Biochemist: What is the starting design, and how does it sit on its target?
The target is an ArsR family transcriptional regulator from a Candidatus Aminicenantes bacterium: MAMKERVPRAQVVKIARKLKALSHPERLRIVLELMKKECCVGELQKCVALSQPHVSQSLRILKQAGIVAGRRVERRICYRVKDPETEGMIKLLFEKGKGVGKKRGRK
The starting design is an 81-residue minibinder: SSFSDDALESLLEAVVEDTLDYMAKKKKKGKKKLDAEEVAKFAKKKLKKRSKNKQQISEEEIEMMAMMLVYLLMRLFEKNS

Predicted starting complex, target first:
């Protein structure tokens, strides 16, 4: 089957954007925290020890890549991972002893 | 990393297209079934080639990008088979 002919350009762009978003250490740390639980921006700043501009920029990129979704909770915006593909991939590649991903020491 | 976000995205688009083309050609020939390791080797080679003399991407970043790319493309391959 002509797999390339059946993958629209928009899907290629989407995959590339996801790879870019997840390859940056700061953005990966944010995703790992959001895999644990939904977090509002203030909580993320504390958890990942990053400035508000860095967290906000990271969330914008992750949202544009379709990885996270924000929702209003009272007066705050809180984020969660919404992409099942990303969830499955992160669990496989970044859990200890899974075998396929790069080794990751606990900190 | 050392790339601008736009340059890295464009490089990754090209590598995704290279890898899809590789997978399609292998399927058309029907010689042997592709496995994730063979596709990963191809993707790593393309990442290194396309980033050569443009920007530096560490070997560890290449490994991570290749593993993620293969995961995503093999899932597309399964859905369309």
């Amino acid at each position: 089957m002509a797999m390339k002919e059946r993958v629209p350009r928009a899907q290629v762009v989407k995959i590339a954007r996801k790879l870019k978003a997840l390859s940056h250490p700061e953005r990966l740390r944010i995703v790992l925290e959001l895999m644990k639980k939904e977090c509002c921006v203030g909580e993320l700043q504390k958890c990942v020890a990053l400035s508000q501009p860095h967290v906000s920029q990271s969330l914008r990129i992750l949202k544009q890549a379709g990885i996270v979704a924000g929702r209003r909770v009272e007066r705050r915006i809180c984020y969660r991972v919404k992409d099942p593909e990303t969830e499955g991939m992160i669990k496989l590649l970044f859990e200890k002893g899974k075998g396929v991903g790069k080794k990751r020491g606990r900190k | 990393s050392s790339f601008s976000d736009d340059a890295l995205e464009s490089l990754l688009e090209a590598v995704v297209e290279d890898t899809l083309d590789y997978m399609a050609k292998k399927k058309k020939k029907g010689k042997k079934k592709l496995d994730a390791e063979e596709v990963a080797k191809f993707a790593k080679k393309k990442l290194k080639k396309r980033s050569k003399n443009k920007q530096q991407i560490s070997e560890e970043e290449i490994e991570m990008m290749a593993m993620m790319l293969v995961y995503l493309l093999m899932r597309l391959f399964e859905k369309n088979s």

Structural biologist: Binder helix 1 lies along the target's Arg9 to Lys20, mixing nonpolar contacts with salt bridges. Binder helix 3 covers a largely hydrophobic surface that includes target Leu19, Leu22, Met89 and Leu93. These structures and all the outcomes, however plausible, are computed rather than measured.

Biochemist: Take the candidate with Tyr71Arg and Leu73Lys in the binder. Is predicted binding up, down or flat?

Structural biologist: Far down. Binder Tyr71 rests on target Met89 and Leu92 and hydrogen-bonds to the Met89 backbone, while binder Leu73 grazes target Ile15. The candidate has no reliable placement, so its contacts cannot be read. Positive charges probably suit these nonpolar surroundings poorly.

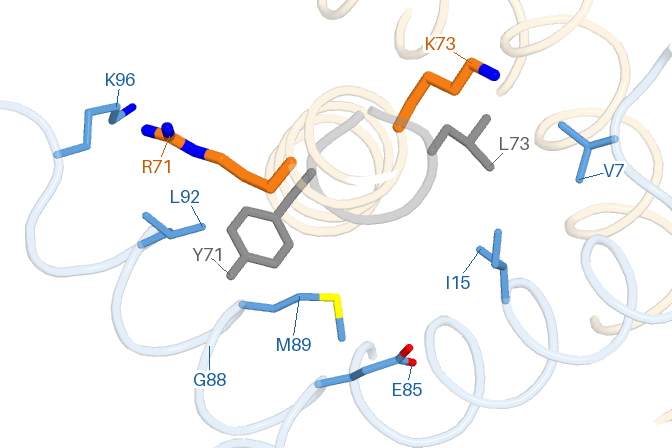
Tyr71Arg and Leu73Lys near target Ile15, Met89 and Leu92, with old side chains gray, new ones orange and target residues blue. Each close-up shows one of several predicted models, with close polar atoms joined by dashes; the text goes by what most predictions agree on, which may be fewer bonds.

Biochemist: Do Glu63Asp, Leu69Trp, Arg75Asn and Phe77Gly leave predicted binding intact?

Structural biologist: No, they impair it severely, and again no dependable pose emerges. Binder Glu63 has no lasting contact to lose, but Leu69 meets target Leu19, Arg75 pairs with target Glu85, and Phe77 touches target Met3. Crowding, lost charge pairing or a glycine-weakened helix could each contribute.

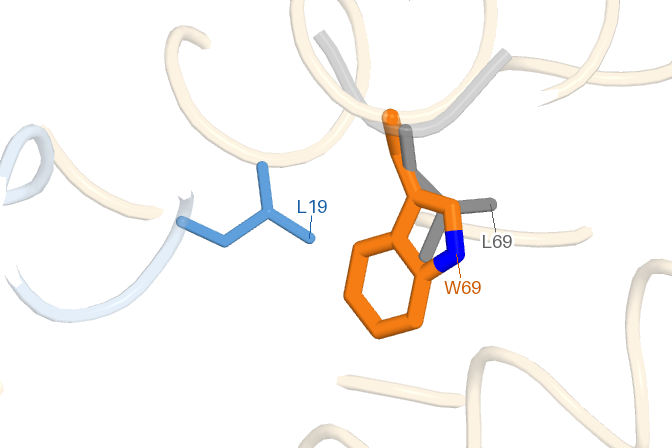
Leu69Trp beside target Leu19.

Biochemist: What is the expected affinity change for Leu8Arg, Glu63Lys, Met68Ser and Lys79Ile?

Structural biologist: A large decrease. Binder position 8 still touches target Lys20, though now with a like charge, and positions 63 and 79 stay off the target. Binder Met68 covers target Leu22 and Met89, whereas serine reaches only Met89, which binder Leu72 also loses. An underfilled hydrophobic patch is one plausible cause.

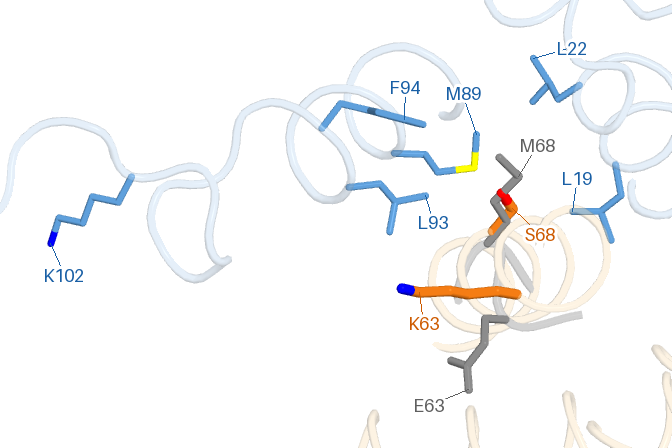
Met68Ser and Glu63Lys with target Leu19, Leu22 and Met89.

Biochemist: With Asp5Gln and Met68Trp, does modelled binding go up, down or stay flat?

Structural biologist: It stays about flat. Binder position 5 only brushes target Lys20 either way. Binder Trp68 adds target Leu28 and Ile90 and a hydrogen bond to the Leu22 backbone. However, binder Tyr71 loses target Leu92 and binder Leu72 loses target Met89, so the ring may gain at its neighbours' expense.

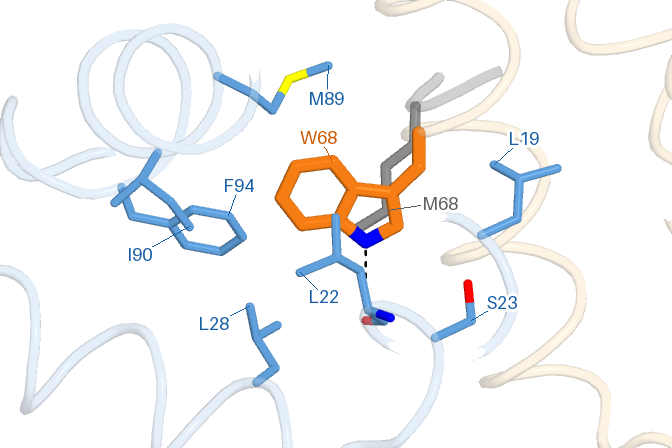
Met68Trp among target Leu22, Leu28, Met89 and Ile90.

Biochemist: Is binding predicted to hold up with Leu20Val and Leu69His?

Structural biologist: No, it weakens. Binder position 20 still meets target Val7 and position 69 still meets target Leu19, so the contacts do not explain the drop. Polar histidine may be a poorer partner for that leucine.

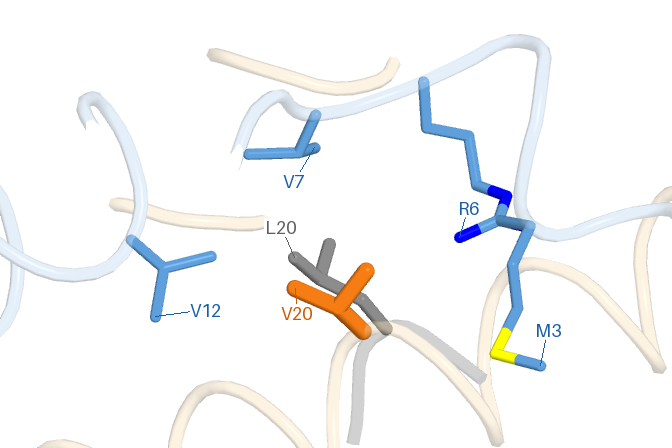
Leu20Val near target Met3, Val7 and Val12.

Biochemist: What change in affinity is expected from Leu12Arg and Glu63Asp?

Structural biologist: A steep fall, with no trustworthy pose. Binder Leu12 normally nestles against target Ala16, Leu19 and Lys20, where arginine would put a charge into nonpolar packing beside a lysine. That makes it the likelier cause, since binder Glu63 has no steady partner.

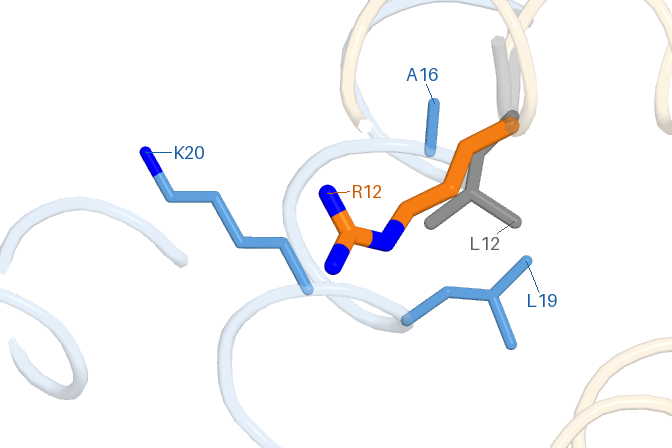
Leu12Arg beside target Ala16, Leu19 and Lys20.

Biochemist: Up, down or flat: what is the prediction for Leu8Met and Asn80Tyr?

Structural biologist: Up, and this becomes the running best. Binder Met8 keeps the contact with target Lys20. Where binder Asn80 merely skims target Met3, tyrosine lies against target Val7, Pro8 and Gln11, with a backbone hydrogen bond to Arg6. That added surface may help, though neither substitution appears alone.

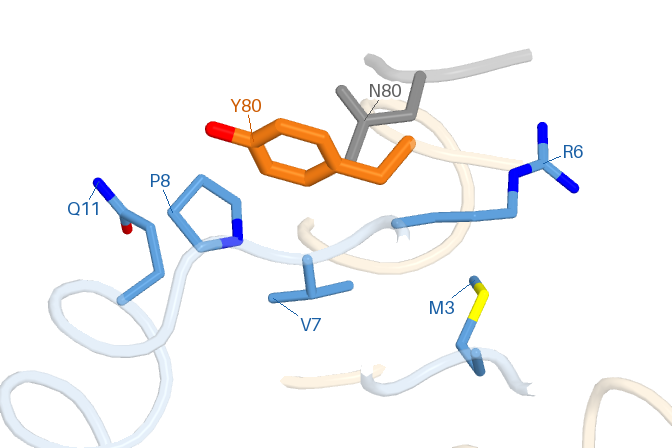
Asn80Tyr with target Arg6, Val7, Pro8 and Gln11.

Biochemist: On that new background, do Met8Asp and Leu69Tyr preserve computed binding?

Structural biologist: No, it drops sharply. Binder Asp8 loses touch with target Lys20 despite the opposite charge, perhaps because it is too short. Binder Tyr69 still meets target Leu19, but packing slips elsewhere, including binder Glu13 on target Val12 and binder Met64 on target Ser23. The ring may be too bulky here.

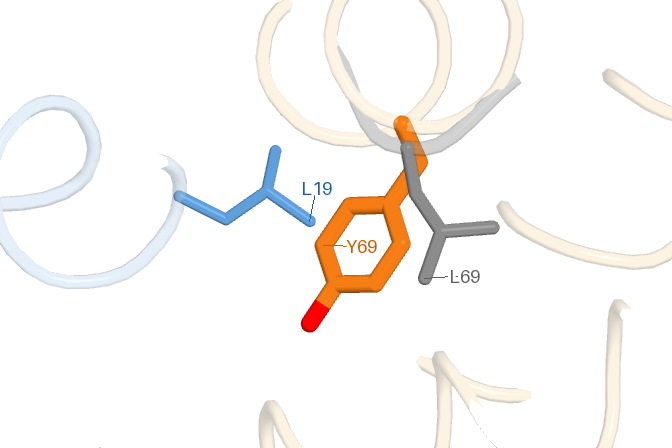
Leu69Tyr beside target Leu19.

Biochemist: What is the expected affinity change for Met68Tyr and Ser81His?

Structural biologist: None to speak of. Binder position 81 remains peripheral. Binder Tyr68 spreads beyond target Leu22 and Met89 to Leu19, Ser23, Leu93 and Phe94, and hydrogen-bonds to the Leu22 backbone. Meanwhile binder Tyr71 loses target Gly88 and binder Leu72 loses target Lys18, suggesting another trade-off.

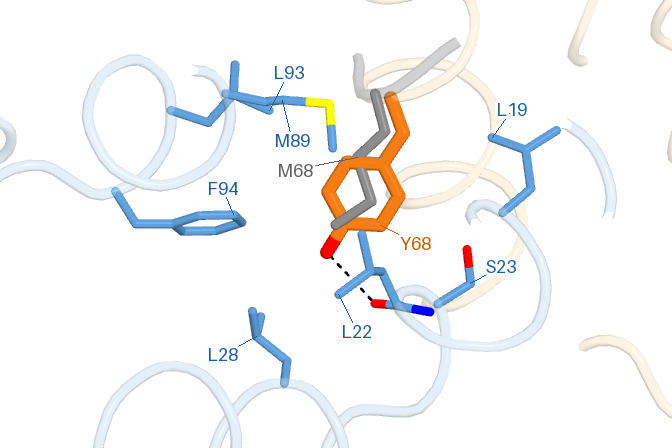
Met68Tyr among target Leu22, Ser23, Met89, Leu93 and Phe94.

Biochemist: Do Asp21Glu and Tyr71Phe send predicted binding up, down or neither?

Structural biologist: Neither, roughly. Binder position 21 swaps a faint contact with target Lys4 for one with Met3. Binder Phe71 keeps the packing on target Gly88, Met89 and Leu92 without the hydrogen bond, which suggests the ring matters more than the hydroxyl.

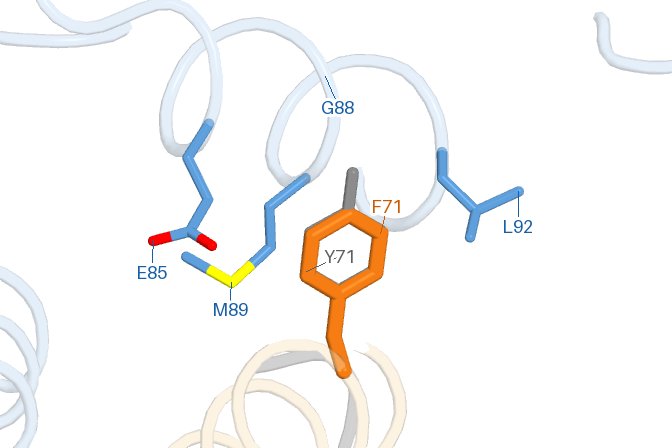
Tyr71Phe against target Gly88, Met89 and Leu92.

Biochemist: Does modelled binding remain intact with Asp5Asn, Glu17Ala, Tyr71Phe and Leu76Phe?

Structural biologist: No, it suffers greatly. Binder Asn5 stays marginal, Phe71 packs as before, and Phe76 adds target Ile15 to Val7 and Gln11. Binder Ala17 gives up the glutamate's salt bridge to target Arg9 and most of its contact with Val12. I suspect that loss, although crowding at binder position 76 is also possible.

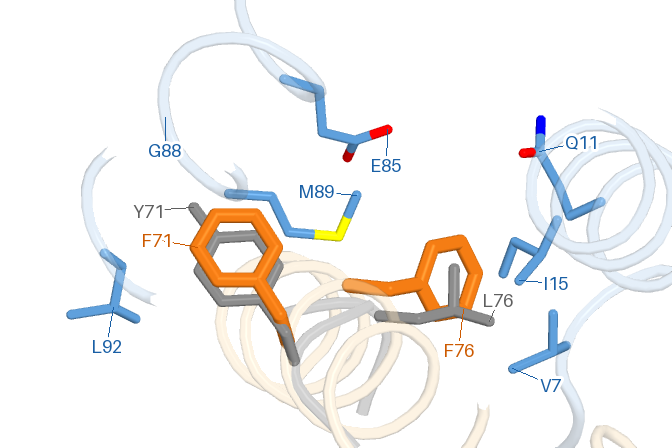
Tyr71Phe and Leu76Phe with target Val7, Gln11, Ile15, Met89 and Leu92.

Biochemist: How is affinity expected to change with Leu12Glu, Leu20Tyr, Met68Phe and Arg75Val?

Structural biologist: It decreases. Binder Glu12 loses target Leu19, Tyr20 loses target Met3, and Val75 cannot pair with target Glu85. The salt bridge from binder Glu9 to target Arg17 also goes. Binder Phe68 reaches further, to target Leu28, Leu93 and Phe94, but evidently does not compensate.

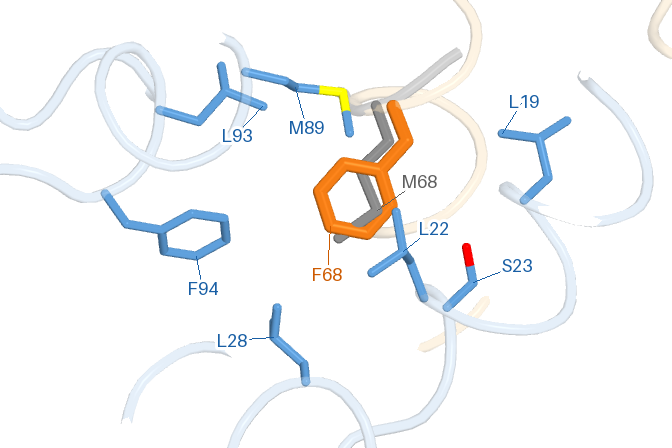
Met68Phe among target Leu22, Leu28, Met89, Leu93 and Phe94.

Biochemist: For Glu9Leu and Leu20Ala, is computed binding up, down or flat?

Structural biologist: Essentially flat. Binder Leu9 exchanges salt bridges with target Arg17 and Lys20 for packing on Ala16 and Arg17. Binder Ala20 keeps target Val7 but loses Met3, and binder Arg75 parts from target Glu85. Those bridges seem dispensable here, perhaps offset by new nonpolar contact.

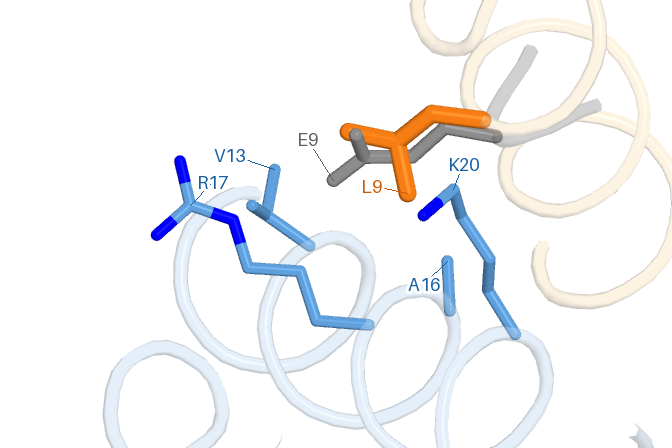
Glu9Leu near target Ala16, Arg17 and Lys20.

Biochemist: Do Glu17Tyr, Leu72Val, Arg75Glu and Ser81Asp leave predicted binding intact?

Structural biologist: No, they impair it. Binder Tyr17 touches target Lys4 and Val12 but forfeits the Arg9 bridge. Binder Val72 keeps target Ile15 and Met89 while losing Lys18, Leu19 and Glu85. Binder Glu75 faces a like charge in target Glu85, and Asp81 is peripheral. Lost packing and poorer charge matching could both count.

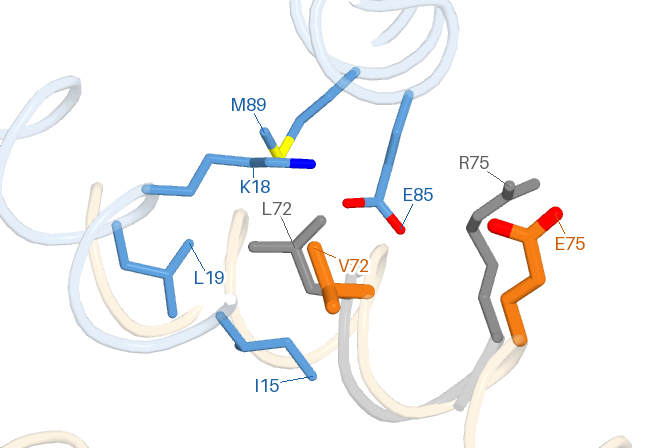
Leu72Val and Arg75Glu with target Ile15, Lys18, Leu19, Glu85 and Met89.

Biochemist: What affinity change is expected for Met64Ile and Tyr80Leu?

Structural biologist: Little or none. Binder Ile64 keeps target Ser23 and adds Leu28. Binder Leu80 gives up the tyrosine's contacts, only grazing target Met3 and Val7. Either the effects cancel or the tyrosine matters less than its contacts imply.

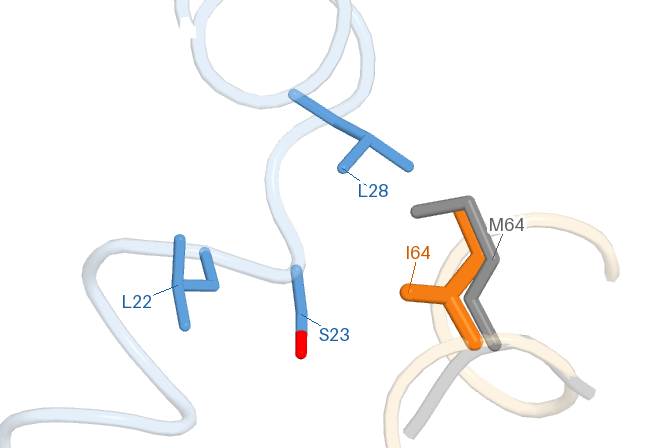
Met64Ile near target Leu22, Ser23 and Leu28.

Biochemist: With Asp21Glu, Met64Leu, Met67Gln and Leu72Phe, is predicted binding up, down or flat?

Structural biologist: Up, making this the running best. Binder Phe72 retains all the leucine's partners and adds target Leu22 and Thr86, plausibly filling that site better. Binder Glu21 now hydrogen-bonds to the backbone of target Met3 and Lys4, which it does not do in the earlier Asp21Glu candidate. Binder Leu64 shifts from target Ser23 to Phe94, Gln67 stays on target Leu93, and Tyr71 loses its hydrogen bond. No single substitution can take the credit.

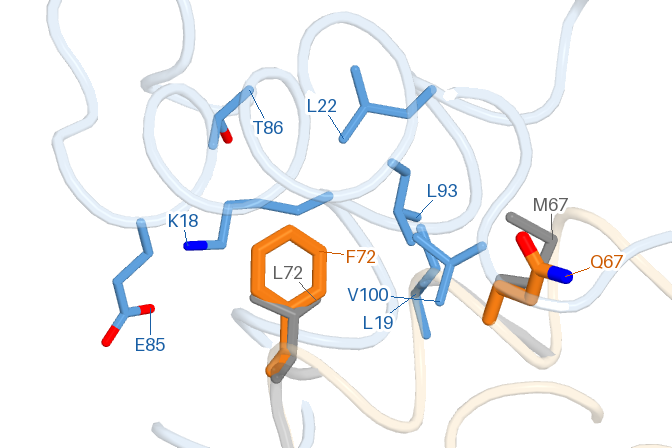
Leu72Phe and Met67Gln with target Leu19, Leu22, Thr86 and Leu93.

Biochemist: Which design is best overall?

Structural biologist: That one, carrying Leu8Met, Asp21Glu, Met64Leu, Met67Gln, Leu72Phe and Asn80Tyr. It is predicted to bind far better than the start, with a confidently modelled interface.
Its sequence is: SSFSDDAMESLLEAVVEDTLEYMAKKKKKGKKKLDAEEVAKFAKKKLKKRSKNKQQISEEEIELMAQMLVYFLMRLFEKYS

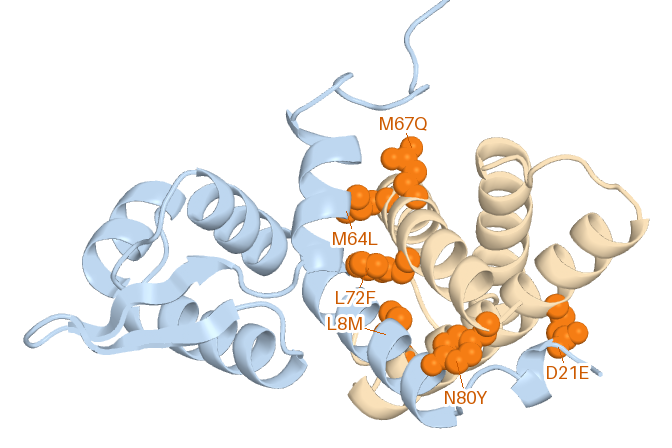
The final complex, with the target pale blue, the binder pale orange and side chains that differ from the start as orange spheres.

Biochemist: So what does this target want from a binder?

Structural biologist: The predictions favor a hydrophobic core around target Leu19, Leu22 and Met89. On the binder, that means leucine at 12 and 69, methionine at 68, an aromatic ring at 71 and phenylalanine at 72. Aromatics at 68 add contacts without a clear gain. Around that core, they favor binder Glu17 opposite target Arg9, Met8 against target Lys20, and Glu21 and Tyr80 along the target's N-terminal stretch. Binder Arg75 seems worth keeping, though its salt bridge is not always needed, while positions 9 and 64 look more flexible.

Because every candidate combines substitutions, the warnings are inferences too. The predictions argue against charges at binder positions 8, 12, 71 and 73, rings at 69, small side chains at 68 and 72, and an acid facing target Glu85.